Tuning a nanobody against a DUF4440 protein

The starting design is a nanobody that sets its CDR3 loop against a DUF4440 domain-containing protein from Bacteroidota.

Target: MKRFAILFTVILAFTSTVQAQTTEDSVKITINQLFEGMKNADTVLLKSAFTDDPILQTVATNKKKQVYIKSDKFKDFVKFIGDQKVGEADERVEFETIRIDGPLAMVWAPYQFYYKGKFHHCGVNSFQLVRIDNNWKIQYLIDTRQKDCNK

Starting nanobody: DVQLVESGGGLVQPGGSLRLSCAASGFTFSNYEMGWFRQAPGKEREFIGAIMPSGDNTFYAVSEKGRFTISRDNSKNTLYLQMNSLRPEDTAVYYCAAVTPLGAVGDDYDYWGQGTLVTVSS

Predicted structure:
């Protein structure tokens, strides 16, 4: 009786831990496909990370401290990346927070952007992903941008 | 060498209209977000508006909405600012600027023109 209950509890704990880590890893794979697509100027890989009609936005602040939102067309982003040389668009992230509820994921990812080998800017990426046909896809990406993150 | 050259400035009467141009060279114009700025005497440089690489989206400072129109012709590597119903307060040096979509940080554009003077006076 007690020996079977202990074994059952250990199996459930291990399977639950593996399941949660695997699910988070699958979300990270999609986001890493975005950044590998950017770094390699690979528009096929880049587009594979997104839904068909994603929302891309930046929260911008002017010198008068007024906040506004810039919306980018996905096609313009894809064209820009496709026109770069390999290694020119290099975004480096940390996965700070991942939250998953069934087919919905959010990711909070501080980043540094290097352009043509030089630090350009930094900020935070806020991702919303949806699992479609067992694949995570980015539906919404909004970011902040600043020049002075680590000094 | 990247160059941005504004033209079309001059003296105009209040209520008049003026069209500014910005000729671009030394980069792939159709890949860049373009912006218009102005600086009145004794004031800080002020954002007027921006236009995305394809020309499909424009953004205007709230104070300038309705009188000014930003457009671009990617086949001519040229940015435009149409200014209508001009007022003496619009007197300033007008600048065009360029930044990649991935590099725009607030009002901090990568490339700037030398400016063109607009004077609104009777």
């Amino acid at each position: 009786m007690k020996r079977f209950a202990i074994l059952f509890t250990v199996i459930l704990a291990f399977t639950s831990t593996v399941q949660a880590q695997t699910t988070e890893d699958s979300v990270k794979i999609t986001i890493n496909q975005l950044f590998e697509g950017m770094k390699n100027a690979d528009t096929v890989l880049l587009k594979s990370a997104f839904t068909d009609d994603p929302i891309l936005q930046t929260v911008a602040t002017n010198k008068k401290k007024q906040v506004y939102i810039k919306s980018d067309k996905f096609k313009d982003f894809v064209k820009f990346i496709g026109d770069q040389k390999v290694g020119e668009a290099d975004e480096r992230v940390e996965f700070e927070t991942i939250r998953i509820d069934g087919p919905l994921a959010m990711v909070w990812a501080p980043y540094q952007f290097y352009y043509k080998g030089k630090f350009h800017h930094c900020g935070v990426n806020s991702f919303q992903l949806v699992r479609i046909d067992n694949n995570w896809k980015i539906q919404y990406l909004i970011d902040t941008r600043q020049k002075d993150c680590n000094k | 060498d990247v160059q941005l050259v504004e033209s079309g400035g001059g003296l105009v009467q209040p209520g008049g209209s003026l069209r500014l141009s910005c000729a671009a060279s030394g980069f792939t114009f159709s890949n860049y977000e373009m912006g218009w700025f102005r600086q009145a005497p004794g004031k800080e440089r002020e954002f007027i508006g921006a236009i995305m690489p394809s020309g499909d989206n424009t953004f205007y400072a709230v104070s300038e909405k309705g009188r000014f129109t930003i457009s671009r012709d990617n086949s001519k590597n040229t940015l435009y600012l149409q200014m209508n119903s001009l007022r003496p307060e619009d007197t300033a040096v007008y600048y065009c600027a360029a930044v990649t979509p991935l590099g725009a940080v607030g009002d901090d554009y990568d490339y700037w023109g030398q400016g063109t003077l607009v004077t609104v006076s009777s």

In CDR3, T100, P101 and L102 rest on the target's helix residue F80, while backbone hydrogen bonds reach target R145. CDR1 and CDR2 add mostly polar contacts. Numbering runs sequentially along each chain, without an antibody scheme. All structures and binding changes here are computed predictions, not observations.

1. Problem: What does L102->R in CDR3 do? Solution: Predicted binding is about the same, so the starting design remains the baseline, the best so far. Arginine gives up packing on target F80 and F113 and forms a salt bridge with target D143, but lies near the target's positive R145. These effects may cancel.

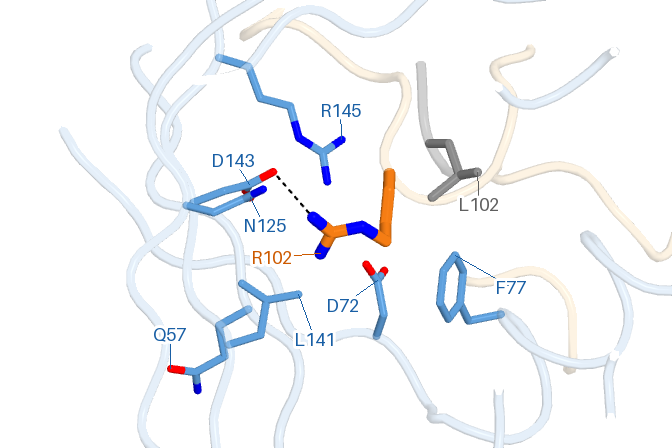
L102->R, with the old side chain gray, the new one orange, and target residues including F77, D143 and R145 blue. The close-ups each come from a single predicted structure, whose polar contacts are dashed; the discussion ignores those that don't recur across predictions.

2. Problem: How do P53->G in CDR2 and V105->T in CDR3 fare? Solution: The design ranks lower, and both are dropped. Position 53 still grazes target D76, and threonine keeps valine's partners, but binder A104 loses its backbone hydrogen bond to target R145. Either added flexibility or added polarity could be responsible.

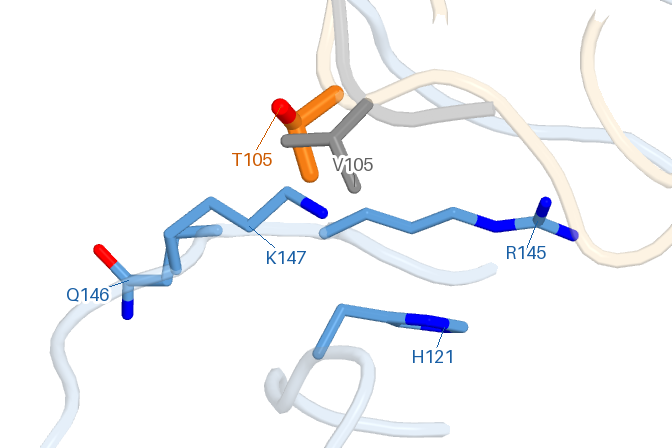
V105->T beside target H121, R145, Q146 and K147.

3. Problem: What follows from G103->Y in CDR3? Solution: Predicted binding is stronger, and this becomes the baseline. Glycine hardly reaches the target, whereas tyrosine lies against target F113, Y115 and H120. Covering this aromatic patch probably explains the gain.

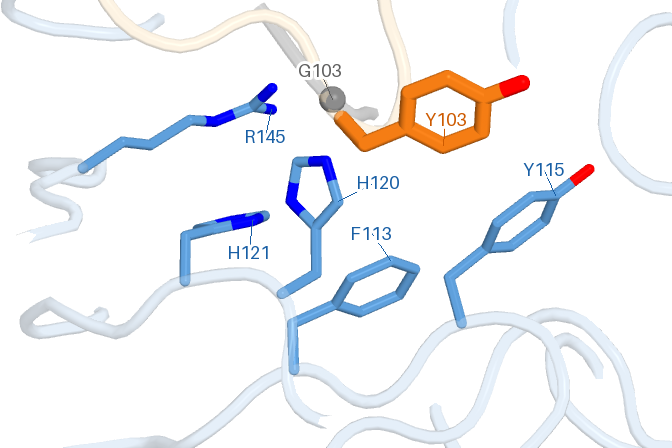
G103->Y with target F113, Y115 and H120.

4. Problem: What about Y103->W with A104->W, both in CDR3? Solution: The design is predicted to bind far worse, so the baseline stands. W103 adds target F80, I81 and A89 to its partners, and W104 reaches target T58, A60 and K70. However, binder N31 loses its hydrogen bonds to target K79 and D83, suggesting that the combined bulk disturbs how CDR1 sits.

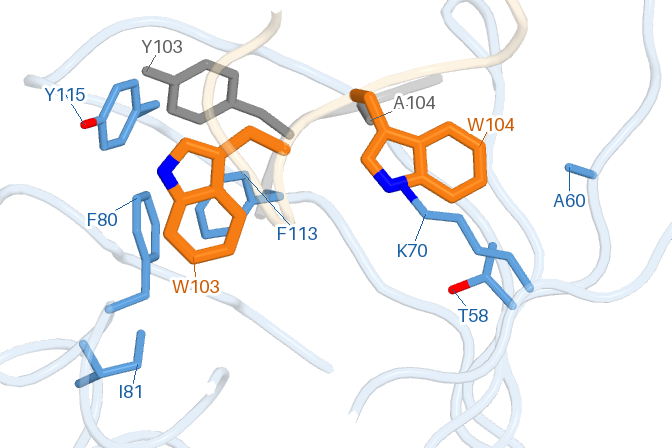
Y103->W and A104->W among target T58, K70, F80 and F113.

5. Problem: How does N57->S in CDR2 compare? Solution: It ranks about level with the baseline and is not kept. Serine loses asparagine's packing on target S71 but preserves the hydrogen bond to that residue's backbone, which may be the more useful contact.

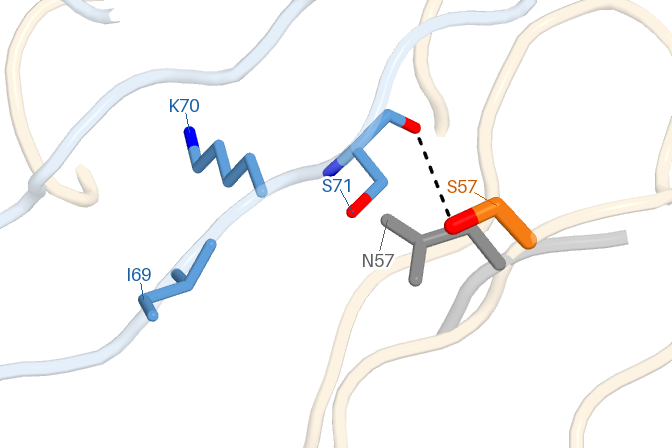
N57->S near target I69, K70 and S71.

6. Problem: What does N57->D do at the same site? Solution: The modelled interaction gets much weaker, and N57 stays. Aspartate only brushes target S71 and K73, and the bond to the S71 backbone disappears. Unlike asparagine and serine, its charged side chain cannot donate a hydrogen bond, a plausible reason for the difference.

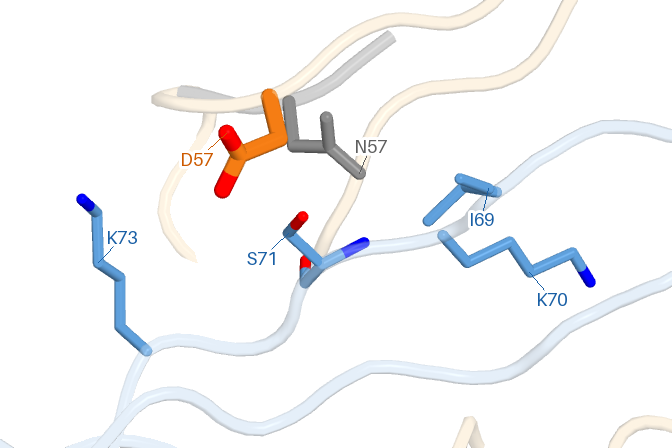
N57->D near target S71 and K73.

7. Problem: What happens with L102->F and Y103->L in CDR3? Solution: The design is predicted to bind better and becomes the baseline. The pose shifts: F102 meets target D72, D76, F77 and F80, while L103 keeps tyrosine's partners and adds target F80. This packing may outweigh the hydrogen bonds lost by binder N31, though neither substitution can be credited alone.

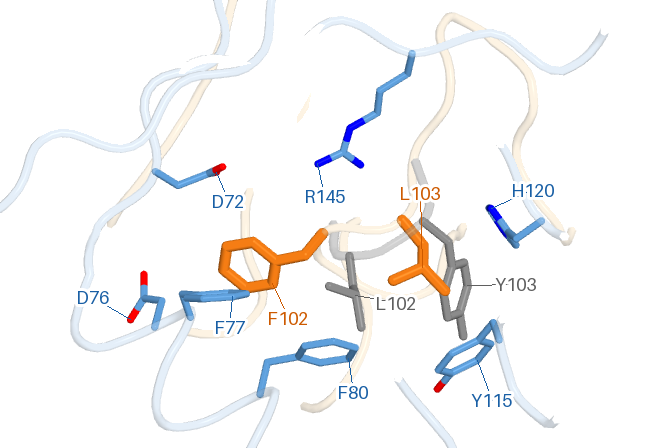
L102->F and Y103->L with target F77, F80, Y115 and H120.

8. Problem: How does M52->R in CDR2 fare? Solution: Predicted binding is weaker, so M52 remains. Methionine has no lasting target contact in this baseline. Arginine forms a salt bridge with target D72 but approaches target K70, and repulsion may cost more than the bridge provides.

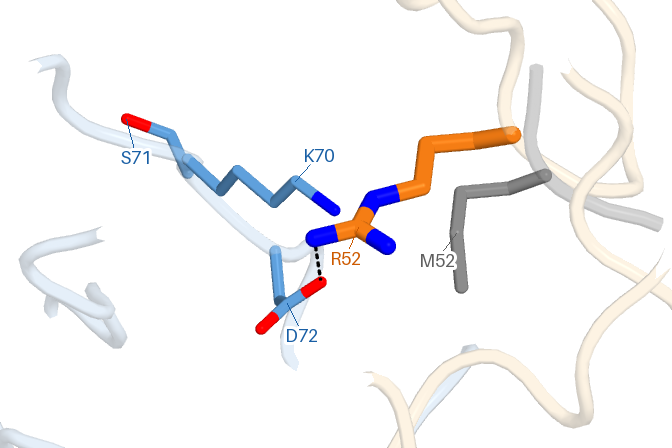
M52->R beside target K70, S71 and D72.

9. Problem: What is the effect of D108->N in CDR3? Solution: The modelled interaction is essentially unchanged, as is the baseline. Neutral asparagine loses the packing and salt bridge with target K147, which suggests that this pairing contributes little.

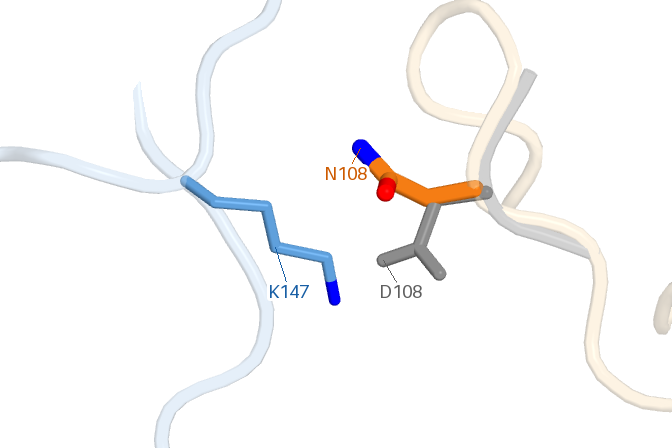
D108->N beside target K147.

10. Problem: What does F102->W in CDR3 bring? Solution: The variant is expected to be a weaker binder and is set aside. Tryptophan trades target D72 and D76 for M38 and F113, while binder D56 and N57 lose contacts with target K73. The larger ring may unsettle CDR2.

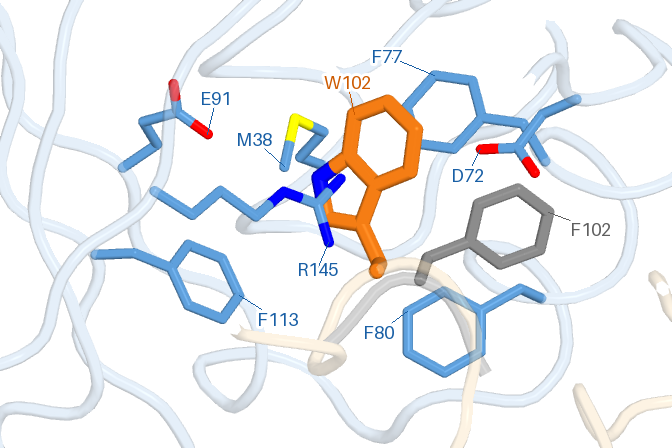
F102->W among target M38, F77, F80 and F113.

11. Problem: How do T100->S and F102->L in CDR3 compare with the baseline? Solution: The design ranks higher, and both carry forward. Serine gives up threonine's packing on target F80 and Y115, only skimming F80. In a shifted pose, L102 nestles against target F80, I81, Q84 and F113, and binder N31 regains its hydrogen bond to target D83. Together, the smaller side chains may let the loops settle better.

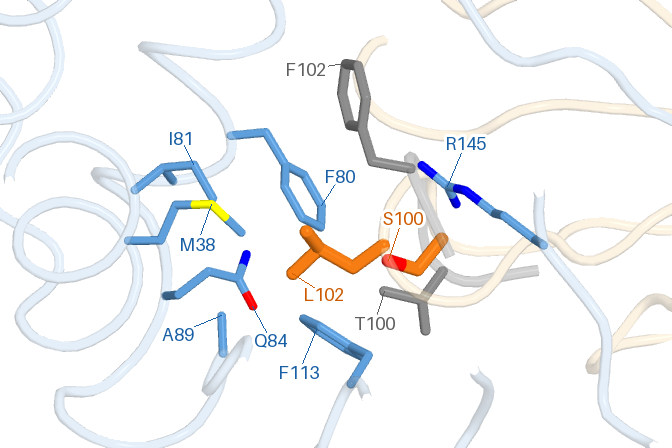
T100->S and F102->L with target F80, I81, Q84 and F113.

12. Problem: What comes of V105->I in CDR3? Solution: Predicted binding holds about steady, and V105 stays. Isoleucine keeps target H121, R145 and K147 as partners and exchanges Q146 for H120, so the site appears to tolerate an extra carbon without rewarding it.

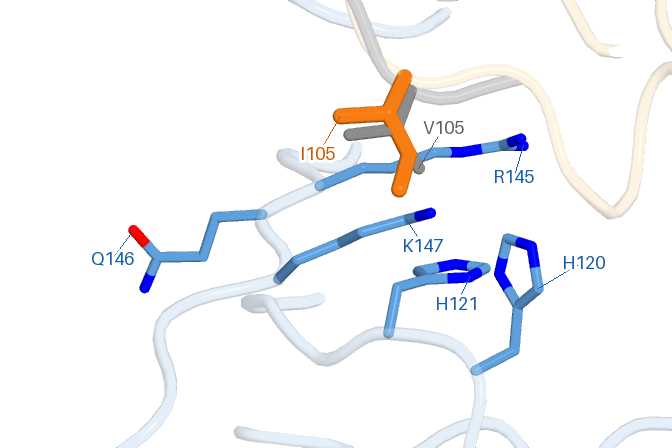
V105->I beside target H120, H121, R145 and K147.

13. Problem: What about M52->L in CDR2 with L102->F in CDR3? Solution: The pair is predicted to bind worse and is discarded. Position 52 loses its packing on target K70, F102 turns from target I81 and F113 toward D72, D76 and F77, and binder N31 loses target F80 and D83. Since F102 belonged to an earlier improvement, its effect may depend on context, and it cannot be separated here from that of L52.

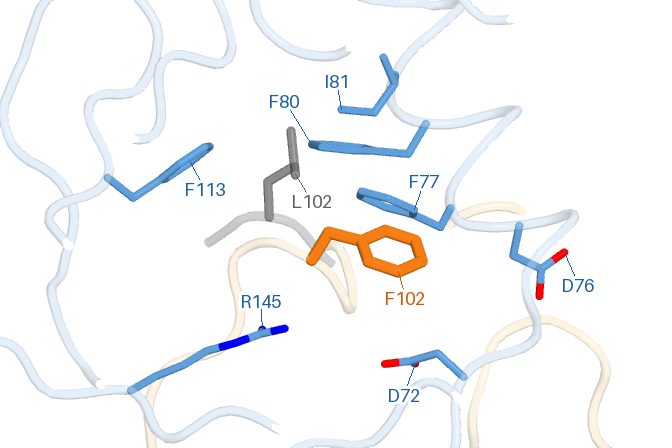
L102->F among target D72, D76, F77 and F80.

14. Problem: How does S100->M in CDR3 fare? Solution: The modelled interaction gets weaker, leaving the baseline in place. Methionine reaches target F80 and Y115, where serine made little contact, but binder N31 and P101 both lose their packing on F80. The longer side chain seems to displace its neighbours.

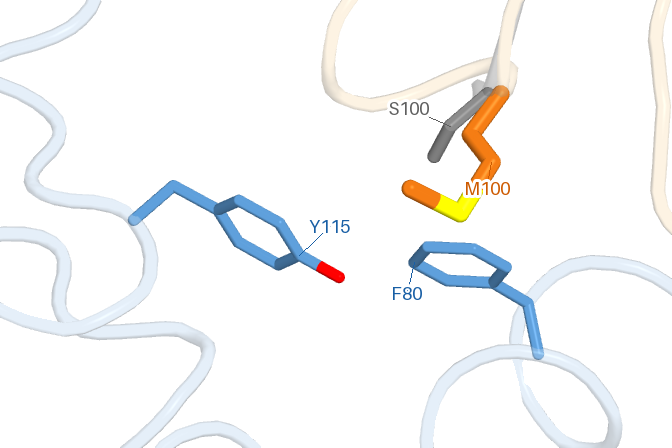
S100->M with target F80 and Y115.

15. Problem: What does P101->L in CDR3 do? Solution: It ranks lower, so proline stays. Leucine still touches target F80 and adds D76, but loses the backbone hydrogen bond to target R145. Proline's rigid ring probably helps shape the loop.

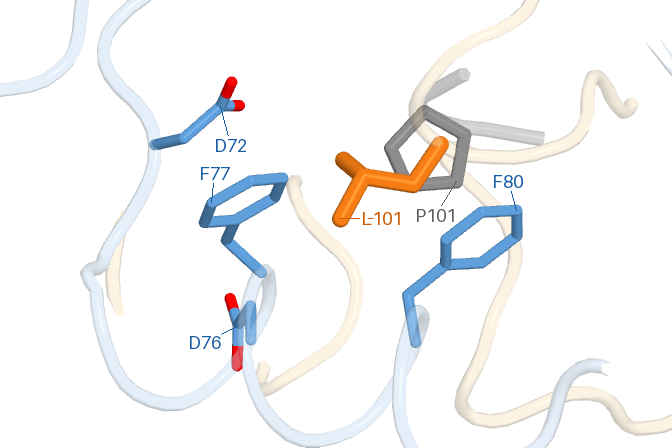
P101->L near target D76, F77 and F80.

The best design overall comes from round 11. It differs from the start only by T100->S and G103->L, yet ranks far higher, with a confidently predicted interface.

Final nanobody: DVQLVESGGGLVQPGGSLRLSCAASGFTFSNYEMGWFRQAPGKEREFIGAIMPSGDNTFYAVSEKGRFTISRDNSKNTLYLQMNSLRPEDTAVYYCAAVSPLLAVGDDYDYWGQGTLVTVSS

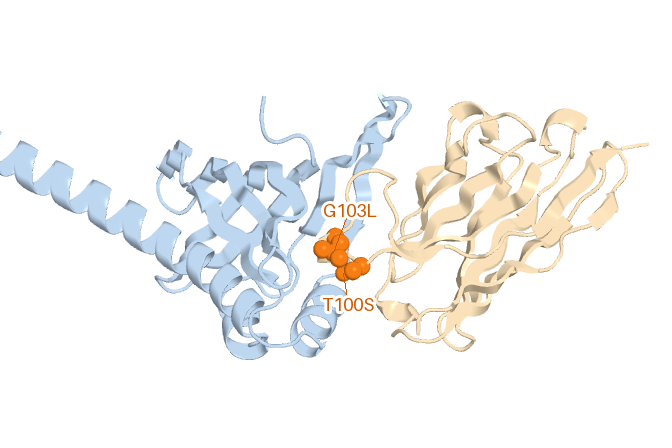
The final complex, with the target pale blue, the binder pale orange, and side chains that differ from the start as orange spheres.

Against this target, the predictions favor a hydrophobic CDR3 of moderate bulk. Binder P101 and L102 cover target F80, with L102 also reaching I81 and F113. Position 103 benefits from a side chain, leucine or tyrosine, that meets target Y115 and H120, and valine or isoleucine suits position 105. Small residues at 100 and 104 complete the favored loop, whose backbone bonds to target R145.

Around this core, the predictions favor a hydrogen bond donor at binder position 57 for the target's S71 backbone. The best model also pairs binder N31 with target D83 and binder E33 with target K70, while the charge at binder position 108 appears dispensable. The predictions argue against aspartate at 57, arginine at 52, methionine at 100, leucine at 101, tryptophan at 102, and paired tryptophans at 103 and 104. Extra bulk in CDR3 often gains contacts locally while losing others elsewhere.